Interviewer: The target is a fasciclin domain-containing protein from Halomonas, possibly one domain of it: MKAKGLLAAGLLFSASAVCTSAAAAEGDTLWQVIQDDERLTTFATAVEASDLDERMSEEGEMTVFAATQEAFDALPEGRLDDWLSDDKTQHRRLVEVVSYHLVDGAWQPGDSNVVTTLQGTEMSVEEQDGDWQVGNATLVERDIQASNGVIHIIDAVLIPE

The starting design is a 63-residue minibinder: QRLPDEEALEEFEKGMREFLKKFPHLYIEFFMKFAKRMKELGYSEEVYDRNHDIYLRVHKEFR

Backbone model:
Amino acid sequence: MKAKGLLAAGLLFSASAVCTSAAAAEGDTLWQVIQDDERLTTFATAVEASDLDERMSEEGEMTVFAATQEAFDALPEGRLDDWLSDDKTQHRRLVEVVSYHLVDGAWQPGDSNVVTTLQGTEMSVEEQDGDWQVGNATLVERDIQASNGVIHIIDAVLIPE
Amino acid sequence: QRLPDEEALEEFEKGMREFLKKFPHLYIEFFMKFAKRMKELGYSEEVYDRNHDIYLRVHKEFR
């Protein structure tokens, strides 16, 4: 199964290499980009604690709305500590929250005004006065390319209902 | 079509094992789709917690 998936990705890579090999070897996955960005240290911790780093290292194009350190600082006191605790219900909540930051496929500003997250519910993605709003967050840096998707940096943690 | 709680959990576990044999990297997509379906069908919080435990156990087996 994994070998077949790698061969399929290799075939797609080979097909694109006919026309796009000049963009070749850009290689950092979503996970590598996220864990190397100093602005995203706490987001990376949350991703690891929810075991979603494995998914961000694999094929299957994805969009990540990555929250900054300041976004996590704005959470109610103790909220992040609770999510990272050994409590199983808190861990279920953490997985749900991190999955709400993920969207199948590549999304870029201008594509649509609503996305369905991996958590399963929809989230608004709208332009207001020259800024893009992602749920209740503002997009602060966009279109960070990775080998398996796109990262957009946001200024608030996205909380599903 | 809502199944009895035990049947739903057994179906999740069996389905997840079968799916991950083919697509081990899509573990979260499978889990979230099934969890959303359970919410839509009105399963209790206790069932959600049990389903999450199954998810964690099965995912660990395929790591």

What does the site look like?

Designer: It is mostly helical and rich in charge. The binder's second helix lies against target Leu52, Arg55 and the loop from Leu118 to Gly120. Its third helix runs past target Lys88, His91, Arg92 and Val95 toward Glu54. Every structure and outcome here is a prediction, with no experiment behind it.

Interviewer: Taking that design as the template, what about binder Pro24 to Asp with Tyr48 to Glu?

Designer: Pro24, in a loop, has no steady target contact, while Tyr48 in the third helix rests against target Arg92. The variant ranks far worse. No reliable binding pose emerges, and neither substitution can be blamed alone.

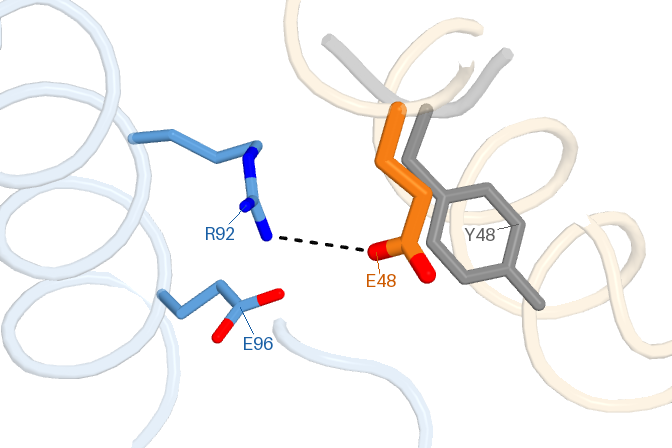
Tyr48 to Glu near target Arg92 and Glu96, with the old side chain gray, the new one orange and target residues blue. Only one of the repeated predictions is pictured each time, with dashes for its possible hydrogen bonds; the text follows the consensus of the predictions, so the two can differ.

Interviewer: And His59 to Tyr?

Designer: His59, late in the third helix, hydrogen bonds to target Glu54. The substitution is predicted to be harmful. The binder's placement becomes uncertain, perhaps because the longer tyrosine cannot reproduce that bond's geometry.

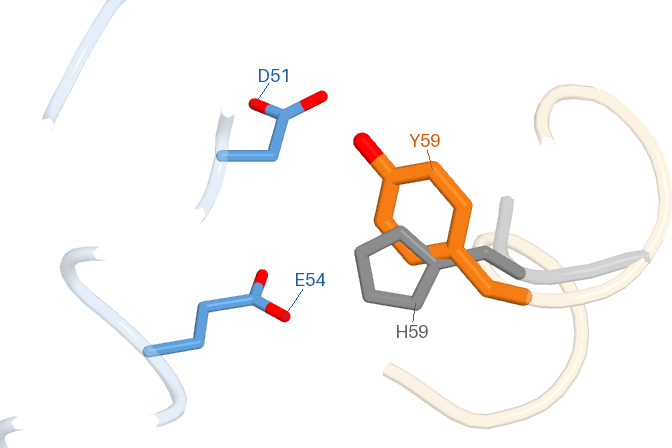
His59 to Tyr, laid onto the template's pose, near target Asp51 and Glu54.

Interviewer: What about Asp53 to His with Arg63 to His?

Designer: Both form salt bridges, third-helix Asp53 with target Lys88 and terminal Arg63 with target Glu54. The modelled interaction gets much weaker, with no trustworthy pose. Histidine is mostly neutral, so it probably replaces either charge poorly, though the two effects aren't separated.

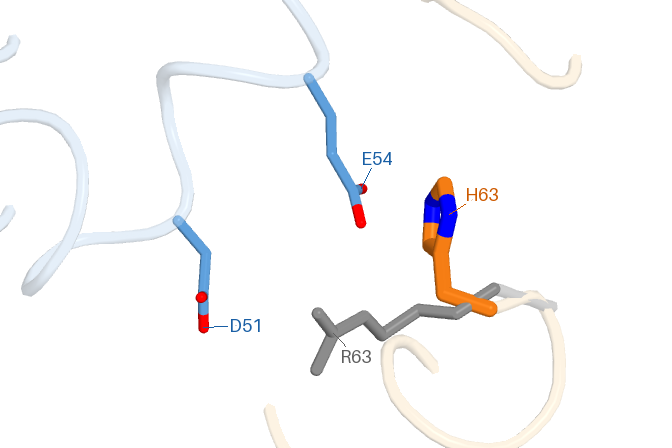
Arg63 to His, laid onto the template's pose, near target Asp51 and Glu54.

Interviewer: Tyr27 to Asn together with His52 to Trp?

Designer: Second-helix Tyr27 hydrogen bonds to the backbone of target Asp51 and Arg55 and lies against Glu54 and Arg55. Third-helix His52 hydrogen bonds to target His91 and touches Arg92 and Val95. This pair ranks far worse and cannot be placed reliably. Asparagine may be too short, tryptophan too bulky, or both.

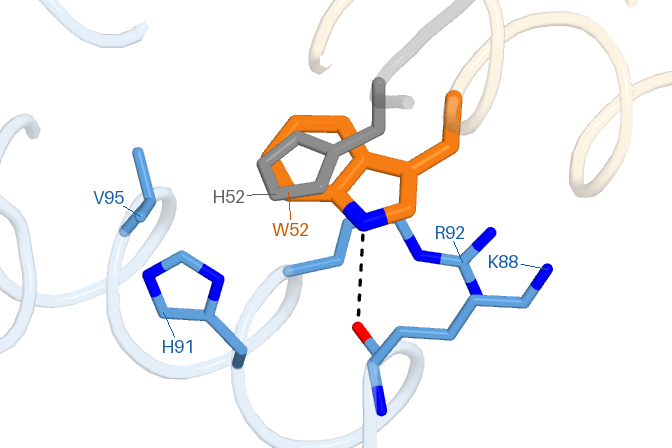
His52 to Trp among target Lys88, His91, Arg92 and Val95.

Interviewer: How does Ile28 to Tyr fare?

Designer: Ile28, in the second helix, nestles against target Leu52 and Arg55. Tyrosine is predicted to be very harmful. No convincing complex results, which suggests there is too little room for a large ring.

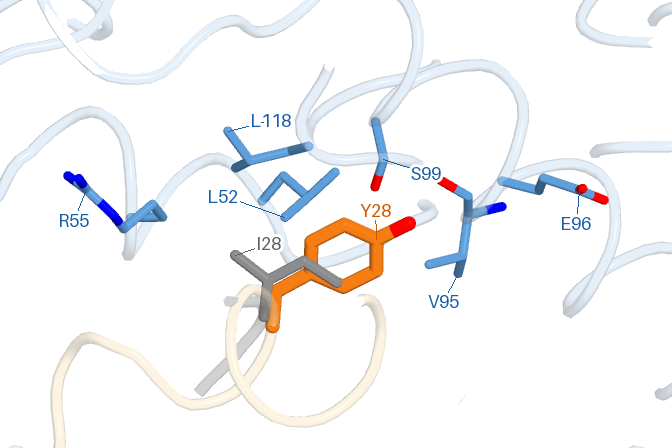
Ile28 to Tyr, laid onto the template's pose, near target Leu52, Arg55 and Val95.

Interviewer: And Asp53 to Glu?

Designer: Asp53 leans on target Lys88 and pairs with its charge. The variant ranks better and becomes the template. Glutamate keeps both contacts, and binder His52 now also packs against target His91. The extra methylene may let the helix settle more comfortably.

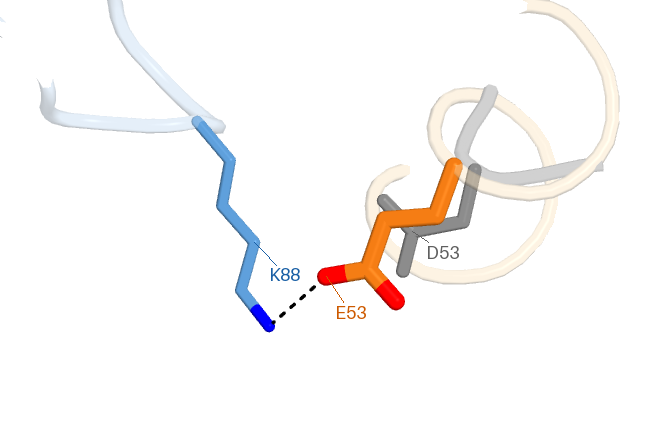
Asp53 to Glu beside target Lys88.

Interviewer: What does Tyr48 to Gln do?

Designer: The tyrosine rests on target Arg92. With glutamine, the modelled interaction gets much stronger, and this is the new template. Gln48 keeps the packing and adds a hydrogen bond to Arg92, while binder Arg63 gains packing against target Glu54. An amide oxygen is a good acceptor for arginine, which likely explains the gain.

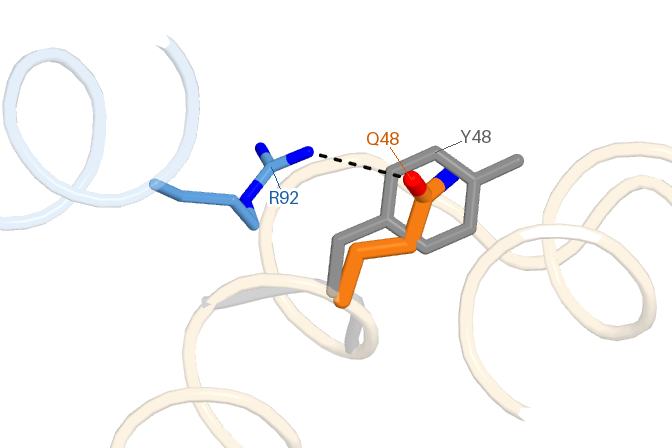
Tyr48 to Gln beside target Arg92, with the old binder laid onto the new pose.

Interviewer: Phe34 to His?

Designer: Phe34 is in the second helix, without a steady target contact. The substitution is predicted to be harmless, but isn't kept. Histidine makes no lasting contact either.

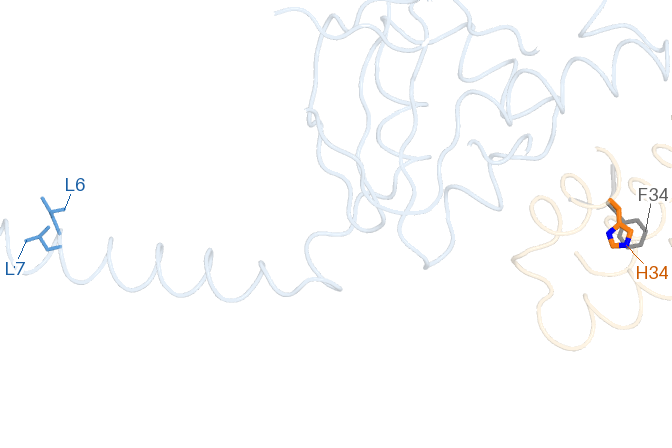
Phe34 to His, with target Leu6 and Leu7.

Interviewer: What about Glu11 to Ala?

Designer: Glu11, in the first helix, has no regular partner on the target. The ranking hardly moves, so the template stays. Alanine only grazes target Leu7, apparently too lightly to matter.

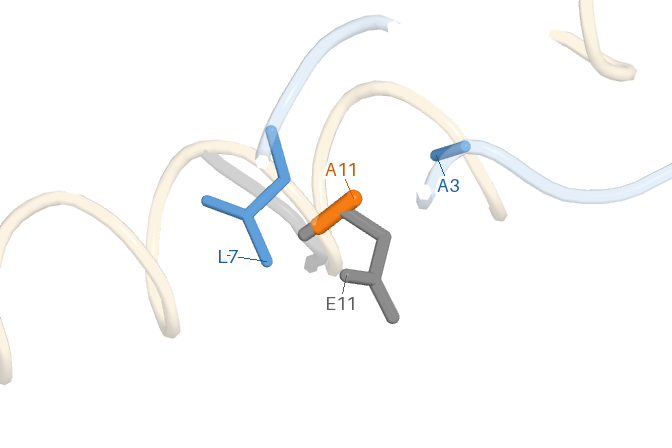
Glu11 to Ala, with target Ala3 and Leu7.

Interviewer: And Phe19 to Gln with His59 to Asn?

Designer: First-helix Phe19 makes no steady target contact, and His59 hydrogen bonds to target Glu54. Together the substitutions rank worse. Neither new residue engages the target. Binder Tyr27, Glu29 and Lys36 lose some packing, although Lys36 gains a bond to the backbone of target Gly120. The lost Glu54 bond may be responsible, or Phe19 may support the binder's fold.

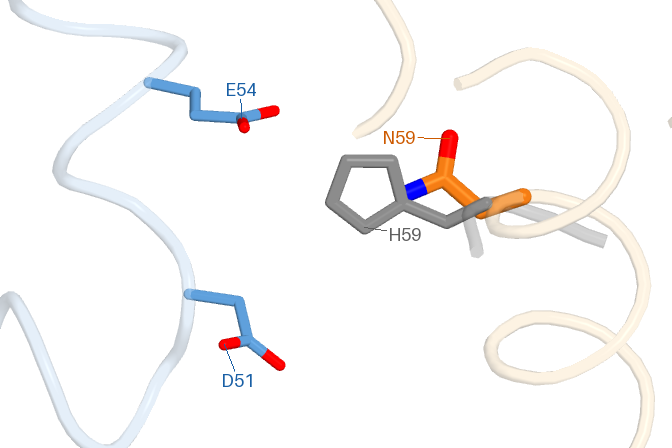
His59 to Asn near target Asp51 and Glu54.

Interviewer: How about His52 to Phe?

Designer: His52 hydrogen bonds to target His91 and packs against it, Arg92 and Val95. The modelled interaction is about as strong, and histidine stays. Phenylalanine loses the bond but keeps that packing, with small contact shifts elsewhere, so a fitting ring may matter more than the bond.

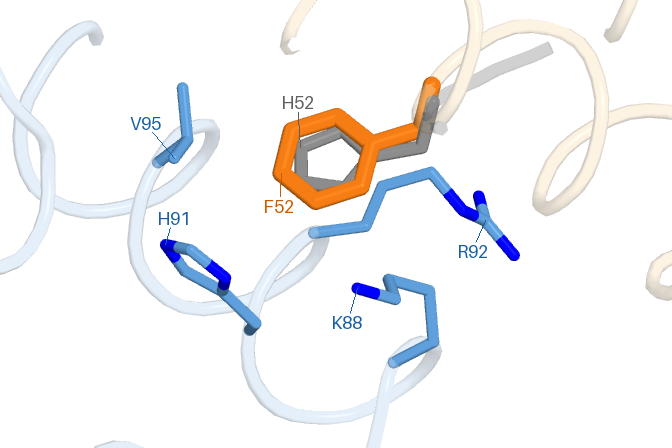
His52 to Phe among target Lys88, His91, Arg92 and Val95.

Interviewer: Glu45 to Arg?

Designer: Glu45, early in the third helix, forms a salt bridge with target Arg92. This variant ranks worse. The bridge gives way to two neighbouring positive charges, which probably repel.

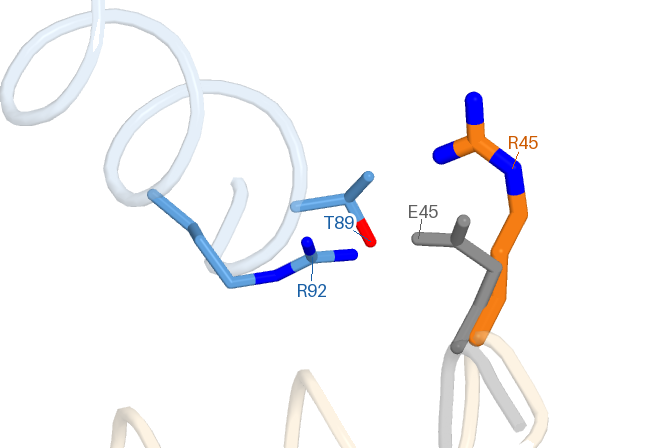
Glu45 to Arg near target Thr89 and Arg92.

Interviewer: What happens with Met32 to Tyr?

Designer: Met32, in the second helix, lies on target Ser99, Leu118 and Gln119. The modelled interaction gets far weaker. Tyrosine keeps those contacts and adds packing and backbone hydrogen bonds with target Val95 and Glu96, yet binder Tyr27, Ile28 and Lys36 each lose a packing contact. The rigid ring may prop its neighbours away from the target.

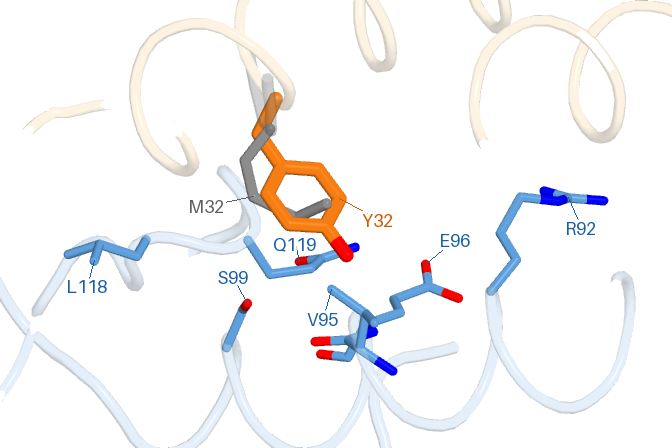
Met32 to Tyr among target Val95, Glu96, Ser99, Leu118 and Gln119.

Interviewer: And Glu11 to Leu?

Designer: Glu11 still has no steady target contact. Leucine is predicted to be harmless and isn't carried forward. It also stays off the interface, though binder Met32 picks up a contact with target Glu96.

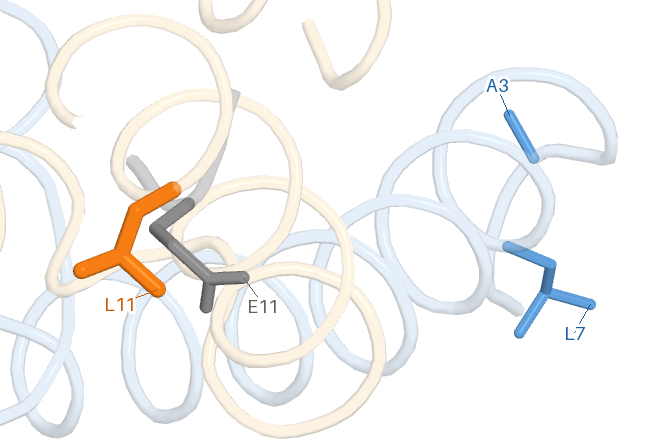
Glu11 to Leu, with target Ala3 and Leu7.

Interviewer: What about Lys36 to Asn with Asp49 to Thr?

Designer: Second-helix Lys36 touches target Gly120. Third-helix Asp49 packs against target Lys88 and Thr89, hydrogen bonds to Thr89 and forms a salt bridge with Arg92. The pair ranks better and becomes the template. Asn36 hydrogen bonds to the backbone of target Gln119, while Thr49 keeps the Lys88 contact and Thr89 bond without the bridge. Binder Leu56 gains contact with target Lys88, and binder Met32 leaves target Ser99 and Leu118. Compact polar side chains may fit more closely, but neither earns the credit alone.

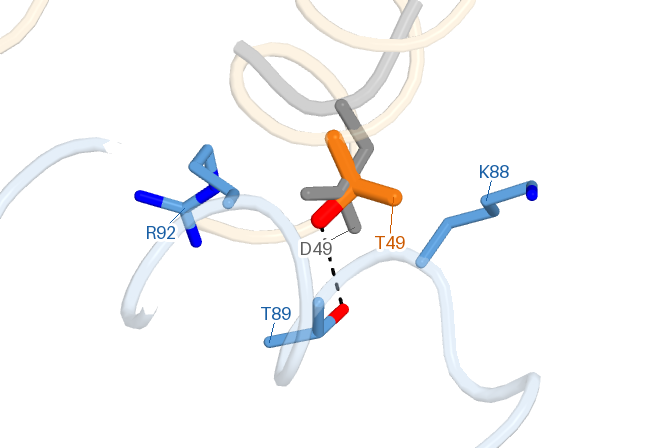
Asp49 to Thr near target Lys88, Thr89 and Arg92.

Interviewer: How does His52 to Phe fare on this template?

Designer: His52 still bonds to target His91 and lies against it, Arg92 and Val95. Again the ranking is essentially unchanged, and histidine remains. Phenylalanine preserves the packing, which seems sufficient.

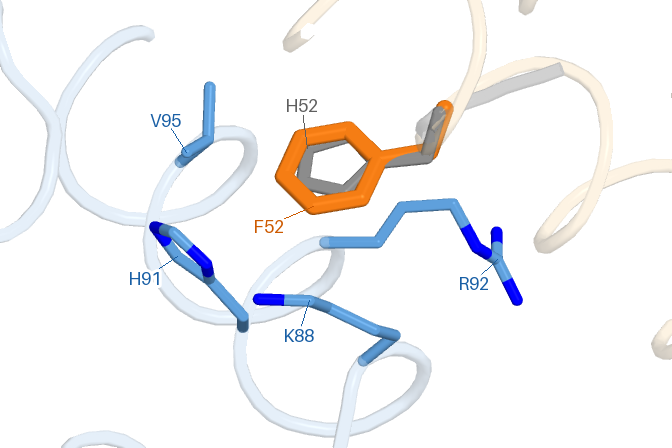
His52 to Phe beside target Lys88, His91, Arg92 and Val95.

Interviewer: Ile28 to Val with Glu53 to Tyr?

Designer: Ile28 contacts target Leu52 and Arg55, and Glu53 now simply rests on target Lys88. The combination is predicted to be very harmful, leaving no dependable pose. Valine may underfill its space, or tyrosine may suit the lysine less than an acid does.

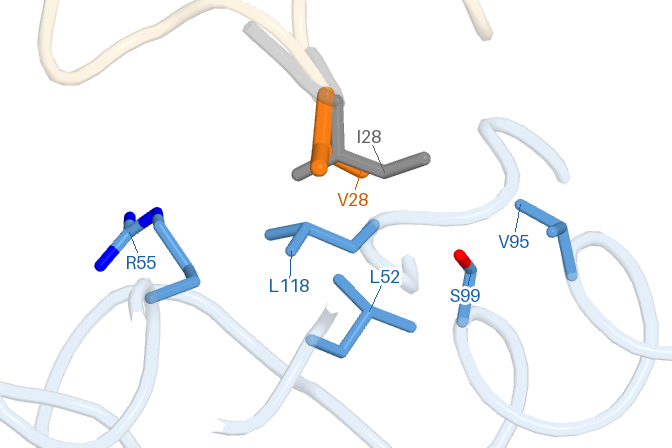
Ile28 to Val near target Leu52, Arg55 and Leu118.

Interviewer: And Glu45 to Ile?

Designer: Glu45 retains its salt bridge to target Arg92. Isoleucine ranks far worse, and the binder's position is unresolved. A hydrocarbon cannot pair with that charge, which may matter more with binder Asp49 gone.

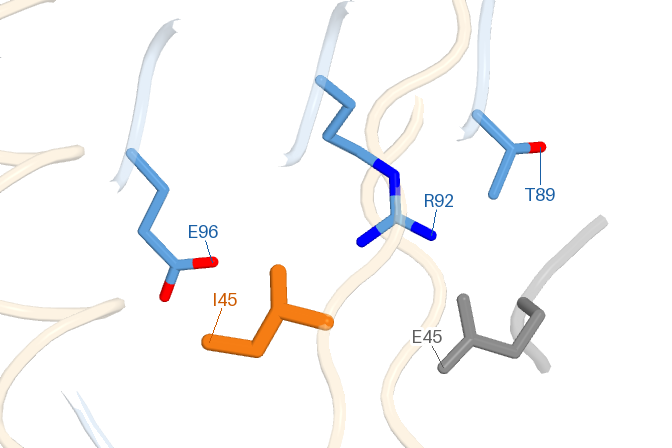
Glu45 to Ile, laid onto the template's pose, near target Thr89, Arg92 and Glu96.

Interviewer: What about Glu45 to Asp?

Designer: The starting point is the same bridge to target Arg92. The modelled interaction holds level, so glutamate stays. Aspartate keeps the bridge, and binder Thr49 gains packing against target Thr89. Charge appears to count for more than length here.

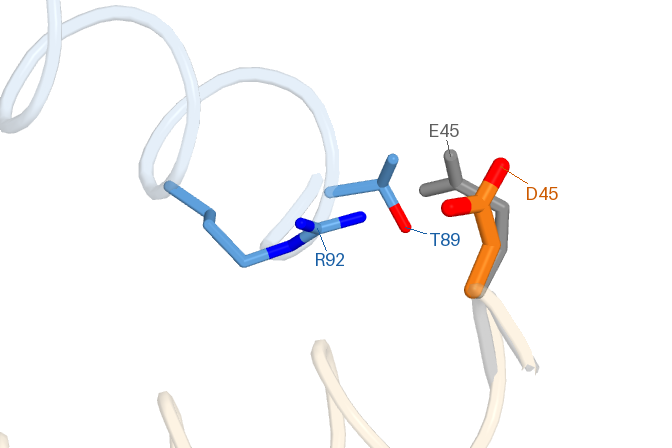
Glu45 to Asp near target Thr89 and Arg92.

Interviewer: Which design is best overall?

Designer: The one carrying Lys36 to Asn, Tyr48 to Gln, Asp49 to Thr and Asp53 to Glu: QRLPDEEALEEFEKGMREFLKKFPHLYIEFFMKFANRMKELGYSEEVQTRNHEIYLRVHKEFR

It ranks far better than the start, and its interface is predicted with confidence.

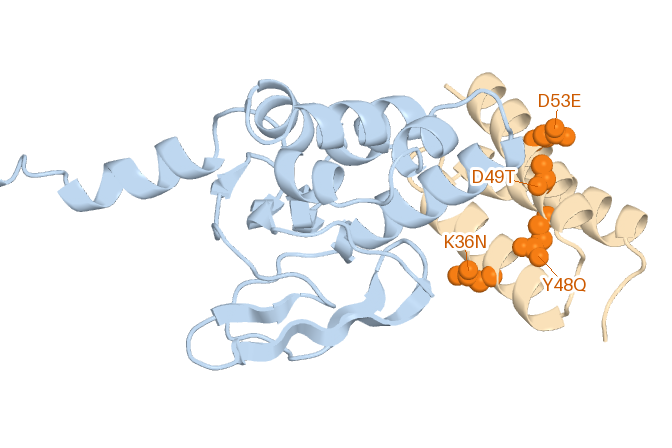
The whole final complex, with the target pale blue, the binder pale orange and side chains that differ from the start as orange spheres.

Interviewer: So what does this target want from a binder?

Designer: Around target Arg92, the predictions favor an acid of either length at binder position 45 and a hydrogen-bonding glutamine at 48. Further along the binder, they favor a modest ring at 52, glutamate at 53 beside target Lys88, and histidine at 59 for target Glu54. Binder Asn36 and Thr49 are favored as a pair. The second helix does best with nonaromatic, hydrophobic Ile28 and Met32. Binder Tyr27 and Arg63 also carry contacts, but are only varied in pairs, and the salt bridges from binder Glu29 and Lys39 to target Arg55 and Glu96 go untested.

The predictions are indifferent to the substitutions at binder positions 11 and 34. They argue against a positive or hydrophobic residue at 45, and against tyrosine at 28, 32 or 59, even where it adds contacts of its own.